Biochemist: The target ends in a valine that reaches down to the antibody's framework. It belongs to the anaerobic benzoate catabolism transcriptional regulator of Enhygromyxa salina, and our sequence may be just one domain.

Target: MDIEERPNWGPSEVELGRHLRQLRLDLSLGEEQVATRSGLQIEVIRALELGQHAADVDTLRSFAQALDMGLGELFTLWERQVLARRWGV

Starting Fv: VH: QVQLVQSGAEVKKPGSSVKVSCKASGGTFSNYTLSWVRQAPGQGLEWMGGIIPSEGETNYAQKFQGRVTITADESTSTAYMELSSLRSEDTAVYYCARREEYYDYSSGYYKVARNIWGQGTTVTVSS VL: QSALTQPASVSASPGQSITISCTGTSSDIGGLLYVSWYQQHPGKAPKLLIFDVDQRPSGVSHRFSGSKSGNTASLTISGLQAEDEADYYCSSTNVDEGVVFGTGTKVTVL

In silico complex, binder last:
């Protein structure tokens, strides 16, 4: 698919992974800090951020809590990010 | 070379409507959001709304809800913005703009190929 | 609907660096929503300088950089040049209001 024929979104897992990575970077957190805080292995964090891990609710909650936020807030911010891309000038 | 070419200047009376066109030349029209932004004399930029031509989906700024209608005609690669019940404070330059954004799978970042603005259309509302 | 707050003007001499602030709320800039910056020369349409807080489109000089902390985004212009004299606008996205622009900053090169 070329860039002129479809929306500027990747698959849902890739989009979620991109969102998780951006949240971590915006908060100035390293992968190792998130691993320590979440109890997740660093390989899981990397795979999540690349869209290569089918994330369940508990895994996403652990990731969100490592960022000092609830799962609901994480998805609210994801929706805002999608809207920003859809309507940005 | 992709351009957005807008219709010419308009002088309107209060209470009337104006319809400004924005024609895309040199490229596809349908996959990117086309936005309308206005700028009153000596003032800043104000977003009015946008449309995704392939989907027909619109989003209007709350301030203009009920007065603005944005449409697109894919066959002519032209978008339109119509503003009704004009007032003197609607005197402004009206721009259309398009951000050609894509997801780069190799980097994992979004990138902007082009951000294209029309030349602007001056609408003057006076009695 | 409120505009994002920018200083009305900033000035500096050629070669110096300036920083333009853009302050919003937790519902726009503070909500991890992306920020864009635009340059506008007199009589011309705006030009995108920065998107996604700190990303440059192709062809935009590395002298322009962006950052964000809390509810405030910043544009830095290093190595100030005469052609940088222009108006600068930030923007962000609010779920309820859509795109919101800043009040604008006139940059003067002394």
């Amino acid at each position: 698919m070329d860039i002129e024929e479809r929306p500027n979104w990747g698959p849902s897992e890739v989009e979620l992974g991109r969102h998780l990575r951006q949240l971590r970077l915006d908060l100035s957190l390293g992968e190792e800090q998130v691993a320590t805080r979440s109890g997740l292995q660093i390989e899981v964090i990397r795979a999540l951020e690349l869209g290569q891990h089918a994330a369940d609710v508990d895994t996403l909650r652990s990731f969100a809590q490592a960022l000092d936020m609830g799962l609901g807030e994480l998805f609210t911010l994801w929706e805002r990010q999608v809207l920003a891309r859809r309507w940005g000038v | 070379q992709v351009q957005l070419v807008q219709s010419g200047a308009e002088v309107k009376k209060p209470g009337s409507s104006v319809k400004v066109s924005c024609k895309a030349s040199g490229g596809t029209f349908s996959n990117y959001t086309l936005s309308w932004v206005r700028q009153a004399p000596g003032q800043g930029l104000e977003w009015m709304g946008g449309i995704i031509p392939s989907e027909g989906e619109t989003n209007y700024a709350q301030k203009f809800q009920g007065r603005v209608t944005i449409t697109a005609d894919e066959s002519t690669s032209t978008a339109y913005m119509e503003l009704s019940s004009l007032r003197s404070e609607d005197t402004a330059v009206y721009y259309c703009a398009r951000r050609e954004e894509y997801y780069d799978y190799s980097s994992g970042y979004y990138k902007v190929a082009r951000n294209i603005w029309g030349q602007g259309t001056t609408v003057t509302v006076s009695s | 609907q409120s505009a994002l707050t920018q200083p009305a003007s900033v000035s500096a001499s050629p070669g110096q660096s300036i920083t333009i602030s853009c302050t919003g709320t937790s519902s726009d800039i503070g909500g991890l929503l992306y920020v864009s910056w635009y340059q506008q020369h007199p009589g011309k349409a705006p030009k995108l300088l920065i998107f996604d807080v700190d990303q440059r489109p192709s062809g935009v000089s590395h002298r322009f950089s962006g950052s964000k902390s809390g509810n405030t985004a910043s544009l830095t212009i290093s190595g100030l040049q005469a052609e940088d004299e222009a108006d600068y606008y930030c923007s962000s996205t609010n779920v309820d209001e859509g795109v919101v622009f800043g009040t604008g900053t006139k940059v003067t090169v002394l």

Structural biologist: Every structure and binding outcome here is a prediction, with no measurement behind it. HC and LC mark the antibody's heavy and light chains, each numbered sequentially; unmarked residues are the target's. That valine, Val89, sits among HC Val37, HC Trp117 and LC Tyr38, while antibody carboxylates pair with nearby Arg85 and Arg86.

Biochemist: What does HC Tyr105Glu/LC Gly31Glu do?

Structural biologist: It is predicted to improve binding, and both edits are kept. HC 105, in CDR-H3, gives up packing against Pro11, while LC Glu31, in CDR-L1, only grazes Asp26. These contacts don't explain the gain, though LC Leu33 and LC Val53 newly meet Gln22, which may help.

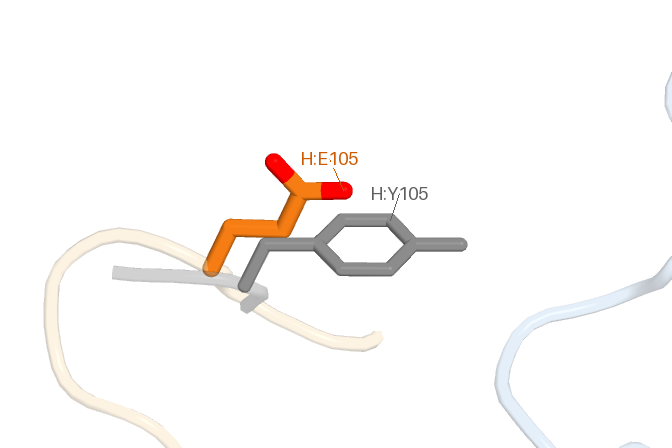
HC Tyr105Glu, old side chain gray and new orange, with no target residue (blue in close-ups) near enough to draw. In every panel, a dashed line is a polar contact in that particular model; the text follows the consensus of the predictions, so the two can differ.

Biochemist: And HC Glu101Gln/HC Tyr110Thr?

Structural biologist: Predicted binding is about unchanged, so neither stays. In CDR-H3, HC Gln101 trades the Arg85 salt bridge for a backbone hydrogen bond to Asn8 and packing against Trp9. HC Thr110 leaves Glu15 and Arg85 for Arg18. Gains and losses may cancel.

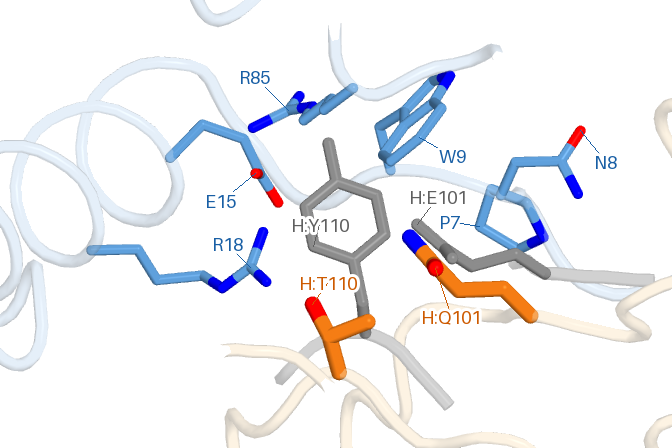
HC Glu101Gln/HC Tyr110Thr with Asn8, Trp9, Glu15, Arg18 and Arg85.

Biochemist: What about HC Glu55Leu/HC Tyr110Glu/LC Gly30Tyr?

Structural biologist: That is predicted to impair binding. HC Leu55, in CDR-H2, cannot keep the Arg86 salt bridge. HC Glu110 pairs with Arg18 and Arg85, but puts negative charge beside Glu15, formerly a hydrogen-bond partner. LC Tyr30 exchanges backbone hydrogen bonds for packing against Leu77 and Arg80. Any could contribute.

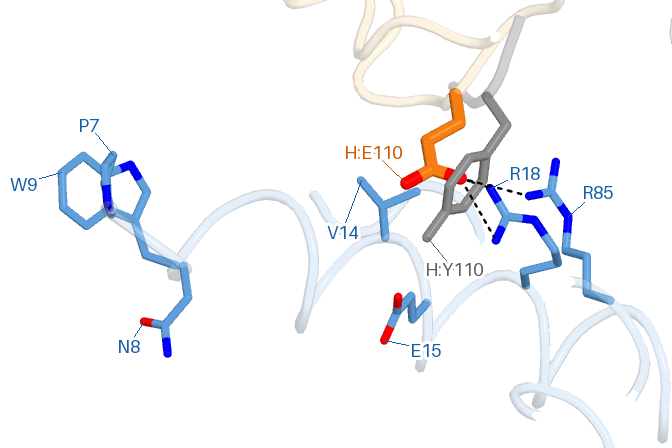
HC Tyr110Glu with Glu15, Arg18 and Arg85.

Biochemist: HC Ser35Glu/HC Tyr109Asp/HC Asn115Met?

Structural biologist: Together they are predicted to impair binding. The pose shifts: HC Glu35, in CDR-H1, meets Trp87 and Gly88 instead of Val89, HC Asp109 pairs with Arg18, and HC Met115 lies against Val89. Placing a carboxylate in such hydrophobic surroundings may outweigh the new contacts.

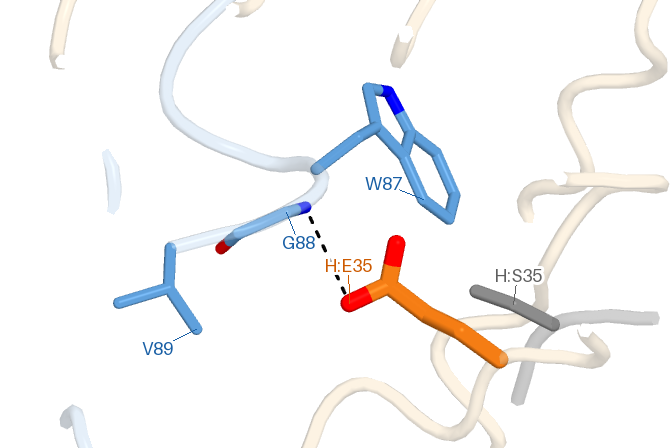
HC Ser35Glu with Trp87, Gly88 and Val89.

Biochemist: How does HC Ile52Trp/HC Asn59Ile/LC Val53Tyr fare?

Structural biologist: The prediction is impaired binding. All three keep their partners, and HC Trp52 adds Trp9, but neighbouring HC Glu55 loses its salt bridge to Arg86. Extra bulk in CDR-H2 may disturb that pairing.

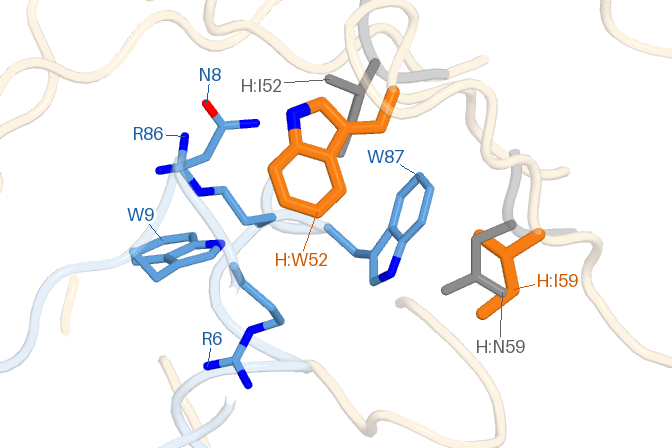
HC Ile52Trp/HC Asn59Ile with Trp9, Arg86 and Trp87.

Biochemist: And HC Tyr102Glu/HC Tyr103Ile?

Structural biologist: This pair is predicted to impair binding. The tyrosines only brush Pro7 and Val14, and their replacements offer little either. Direct contacts hardly explain it, though LC Leu33 and LC Val53 both lose Gln22.

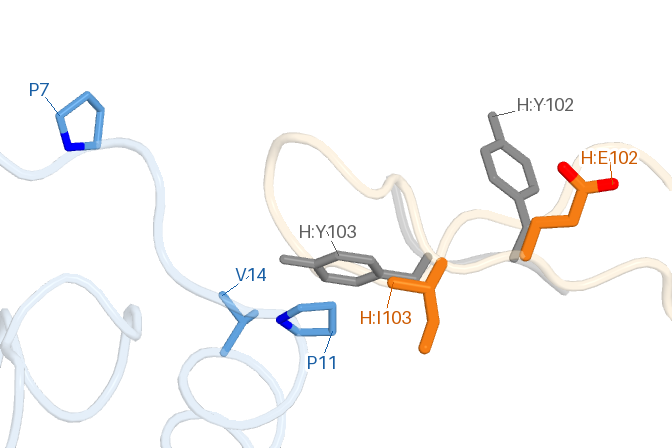
HC Tyr102Glu/HC Tyr103Ile with Pro7, Pro11 and Val14.

Biochemist: What happens with HC Glu57Lys/HC Tyr103Leu/LC Leu33Gln?

Structural biologist: They are predicted to impair binding. HC Lys57 turns a salt bridge with Arg86 into likely repulsion. LC Gln33 hydrogen-bonds to Asp26 but surrenders leucine's packing against Gln22, Leu23 and Gln81. HC 103 stays peripheral.

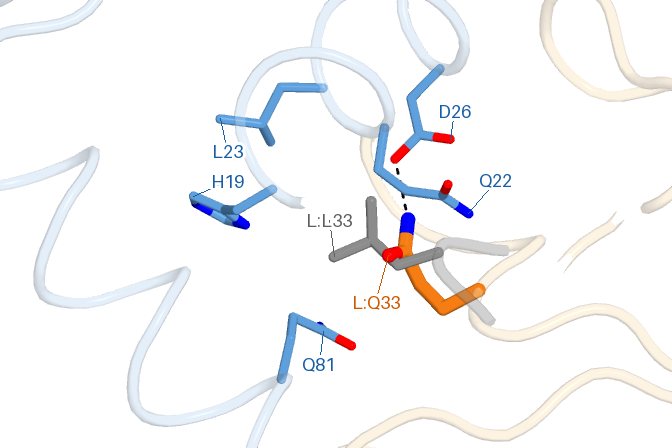
LC Leu33Gln with Gln22, Leu23, Asp26 and Gln81.

Biochemist: HC Asn31Arg/HC Tyr103Asn/LC Leu33Pro?

Structural biologist: This design is predicted to impair binding greatly. HC Arg31 loses Arg6, perhaps through repulsion, and HC Asn103 only skims Ser12. LC Pro33 retains just Gln81. Proline may distort CDR-L1, since LC Ile29 loses Leu27 and LC Gly30 its hydrogen bond to Asp26.

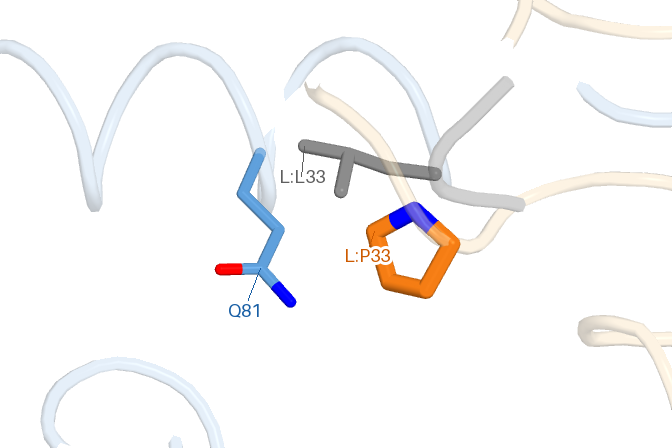
LC Leu33Pro with Gln81.

Biochemist: What about HC Asn31Ile/LC Ile29Leu/LC Tyr34Met?

Structural biologist: It is predicted to improve binding and becomes the best design so far. HC Ile31 keeps Arg6 and adds Pro7. Yet LC Leu29 leaves the patch of Leu23, Leu27 and Leu77, and LC Met34 loosens contact with Gln81 and Arg85. The benefit may come from a shifted pose, where HC Tyr103 rests against Arg18, and both it and the HC Glu105 backbone hydrogen-bond to Arg21.

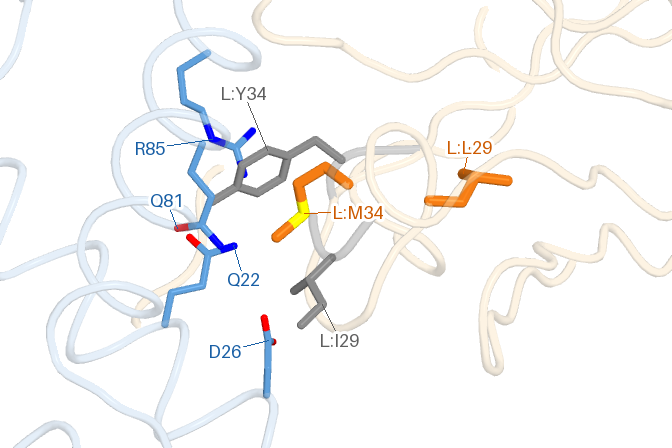
LC Ile29Leu/LC Tyr34Met with Gln22, Asp26, Gln81 and Arg85.

Biochemist: From there, HC Glu55Leu/HC Ser106Asp?

Structural biologist: Predicted binding is greatly impaired. HC Leu55 forfeits the Arg86 salt bridge, and HC Asp106 loses a faint contact with Arg21. The pose moves and both new hydrogen bonds to Arg21 disappear, which probably adds to the cost.

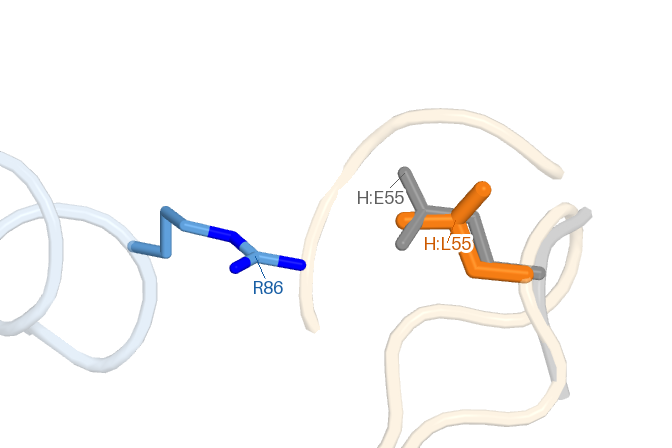
HC Glu55Leu with Arg86.

Biochemist: And HC Glu55Leu/HC Ser106Asp/LC Met34Tyr?

Structural biologist: Predicted binding roughly matches the best design so far, which stands. HC Leu55 swaps Arg86 for Trp9, HC Asp106 stays near Arg21, and LC Tyr34 hydrogen-bonds to Asp26. Only that tyrosine differs from the previous design, so it accounts for the recovery, perhaps by steadying the pose.

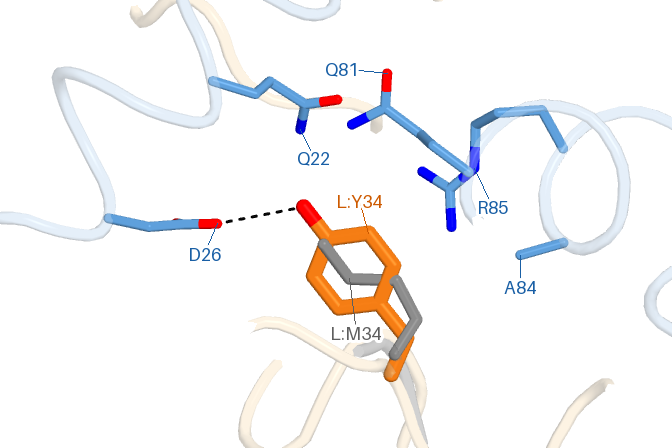
LC Met34Tyr with Gln22, Asp26 and Gln81.

Biochemist: HC Glu55Ile/HC Ser106Leu/LC Ser26Tyr?

Structural biologist: These are predicted to impair binding severely. HC Ile55 cannot pair with Arg86, and neither larger replacement for serine finds a steady partner. Again the pose shifts, and CDR-H3 loses those hydrogen bonds to Arg21.

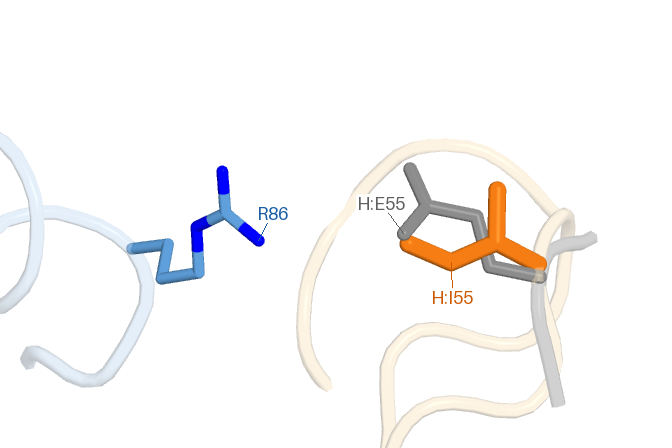
HC Glu55Ile with Arg86.

Biochemist: How about HC Ser106Asp/LC Met34Tyr/LC Gln55Lys?

Structural biologist: This set is predicted to improve binding and is carried forward. Where methionine makes only glancing contacts, LC Tyr34 hydrogen-bonds to Gln22 and Asp26 and lies against Gln81. HC Glu55 keeps Arg86 and adds a hydrogen bond to Trp9. HC Asp106 grazes Arg21 and LC Lys55 has no steady partner, so their shares are unclear.

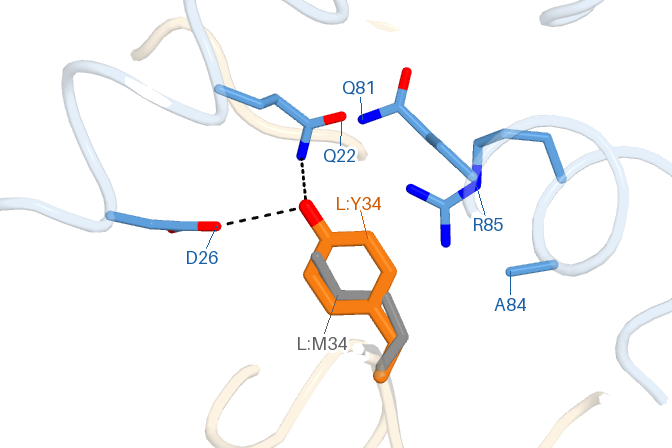
LC Met34Tyr with Gln22, Asp26, Gln81, Ala84 and Arg85.

Biochemist: And HC Tyr103Glu/HC Glu105Tyr/LC Leu33Ser?

Structural biologist: They are predicted to impair binding sharply. HC 103 loses Arg18 and Arg21, HC 105 loses its backbone bond to Arg21, and the small LC Ser33 no longer reaches Arg80. Two loops lose their hold together, so no single edit takes the blame.

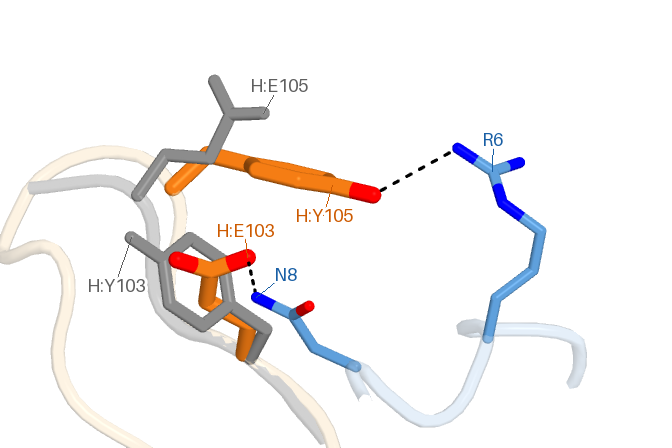
HC Tyr103Glu/HC Glu105Tyr with Arg6 and Asn8.

Biochemist: What does HC Ser35Tyr/HC Asn59Met/LC Thr93Tyr do?

Structural biologist: It is predicted to impair binding. HC Tyr35 adds Trp87 and Gly88, and HC Met59 keeps Trp87, but HC Val37 loses Val89. LC Tyr93, in CDR-L3, drops a backbone hydrogen bond to Arg80. The rings may crowd the target's tail.

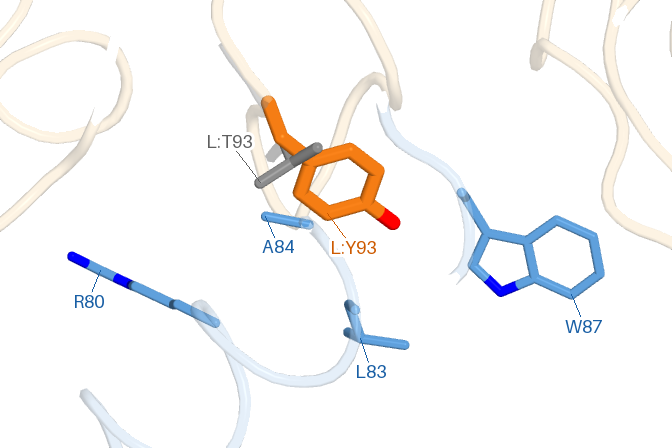
LC Thr93Tyr with Arg80, Leu83, Ala84 and Trp87.

Biochemist: HC Tyr32Phe/LC Leu32Ile/LC Thr93Pro?

Structural biologist: The prediction is greatly impaired binding. The pose shifts, and LC Ile32 loses Leu23, Leu27 and Leu77, perhaps because its branching fits differently. LC Pro93 loses the backbone bond to Arg80, possibly because proline constrains the loop. HC 32 has no steady contact either way.

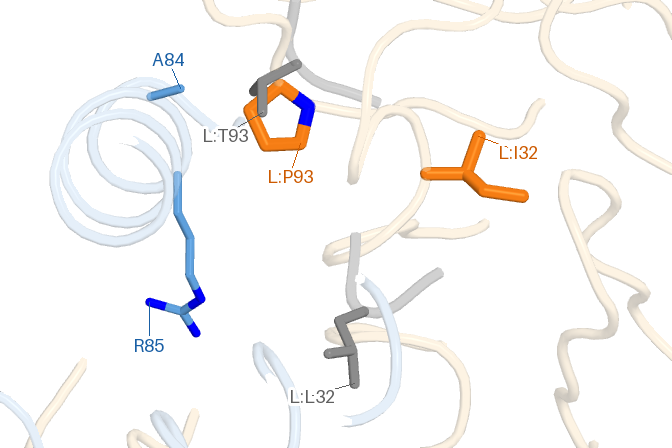
LC Leu32Ile/LC Thr93Pro with Ala84 and Arg85.

Biochemist: And HC Asp104Ala/HC Tyr109Lys/LC Asn94Ala?

Structural biologist: That is predicted to impair binding severely. Beforehand, HC Tyr109 rests against Leu25, HC Asp104 brushes Arg21, and LC Asn94 skims Arg80 and Leu83. The variant cannot be placed reliably on the target, so its contacts offer no explanation.

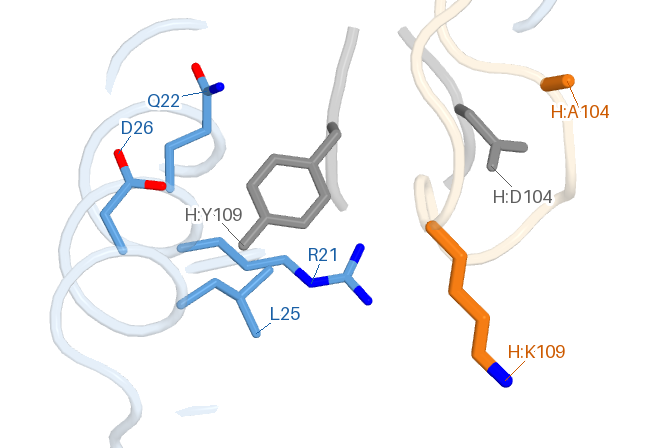
HC Asp104Ala/HC Tyr109Lys laid onto the earlier pose, with Arg21, Gln22, Leu25 and Asp26.

Biochemist: Which design is best overall?

Structural biologist: The one carrying HC Asn31Ile/HC Tyr105Glu/HC Ser106Asp and LC Ile29Leu/LC Gly31Glu/LC Gln55Lys, with LC Tyr34 restored. It is predicted to improve binding greatly over the start, with a confidently modelled interface.

Its sequence: VH: QVQLVQSGAEVKKPGSSVKVSCKASGGTFSIYTLSWVRQAPGQGLEWMGGIIPSEGETNYAQKFQGRVTITADESTSTAYMELSSLRSEDTAVYYCARREEYYDEDSGYYKVARNIWGQGTTVTVSS VL: QSALTQPASVSASPGQSITISCTGTSSDLGELLYVSWYQQHPGKAPKLLIFDVDKRPSGVSHRFSGSKSGNTASLTISGLQAEDEADYYCSSTNVDEGVVFGTGTKVTVL

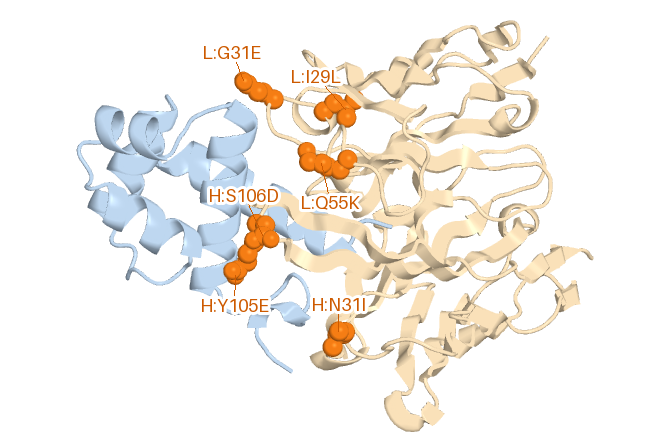
The final complex, target pale blue and binder pale orange, with side chains that differ from the start as orange spheres.

Biochemist: So what does this target want from a binder?

Structural biologist: The predictions favor a hydrophobic pocket for Val89, lined by HC Val37, HC Trp117, LC Tyr38 and LC Val99, with a small residue at HC 35. They favor carboxylates at HC 55 and HC 57 for Arg86, and at HC 101 and LC 52 for Arg85. Tyrosines, which both pack and hydrogen-bond, suit HC 103 by Arg18 and Arg21, and LC 34 by Gln22 and Asp26. Leucine suits LC 32, against the target's leucine patch, and LC 33, against Arg80.

They disfavor positive charge facing Arg86, extra bulk around the tail, and proline at LC 33 or LC 93. Because the edits come in groups, most of these preferences remain inferences.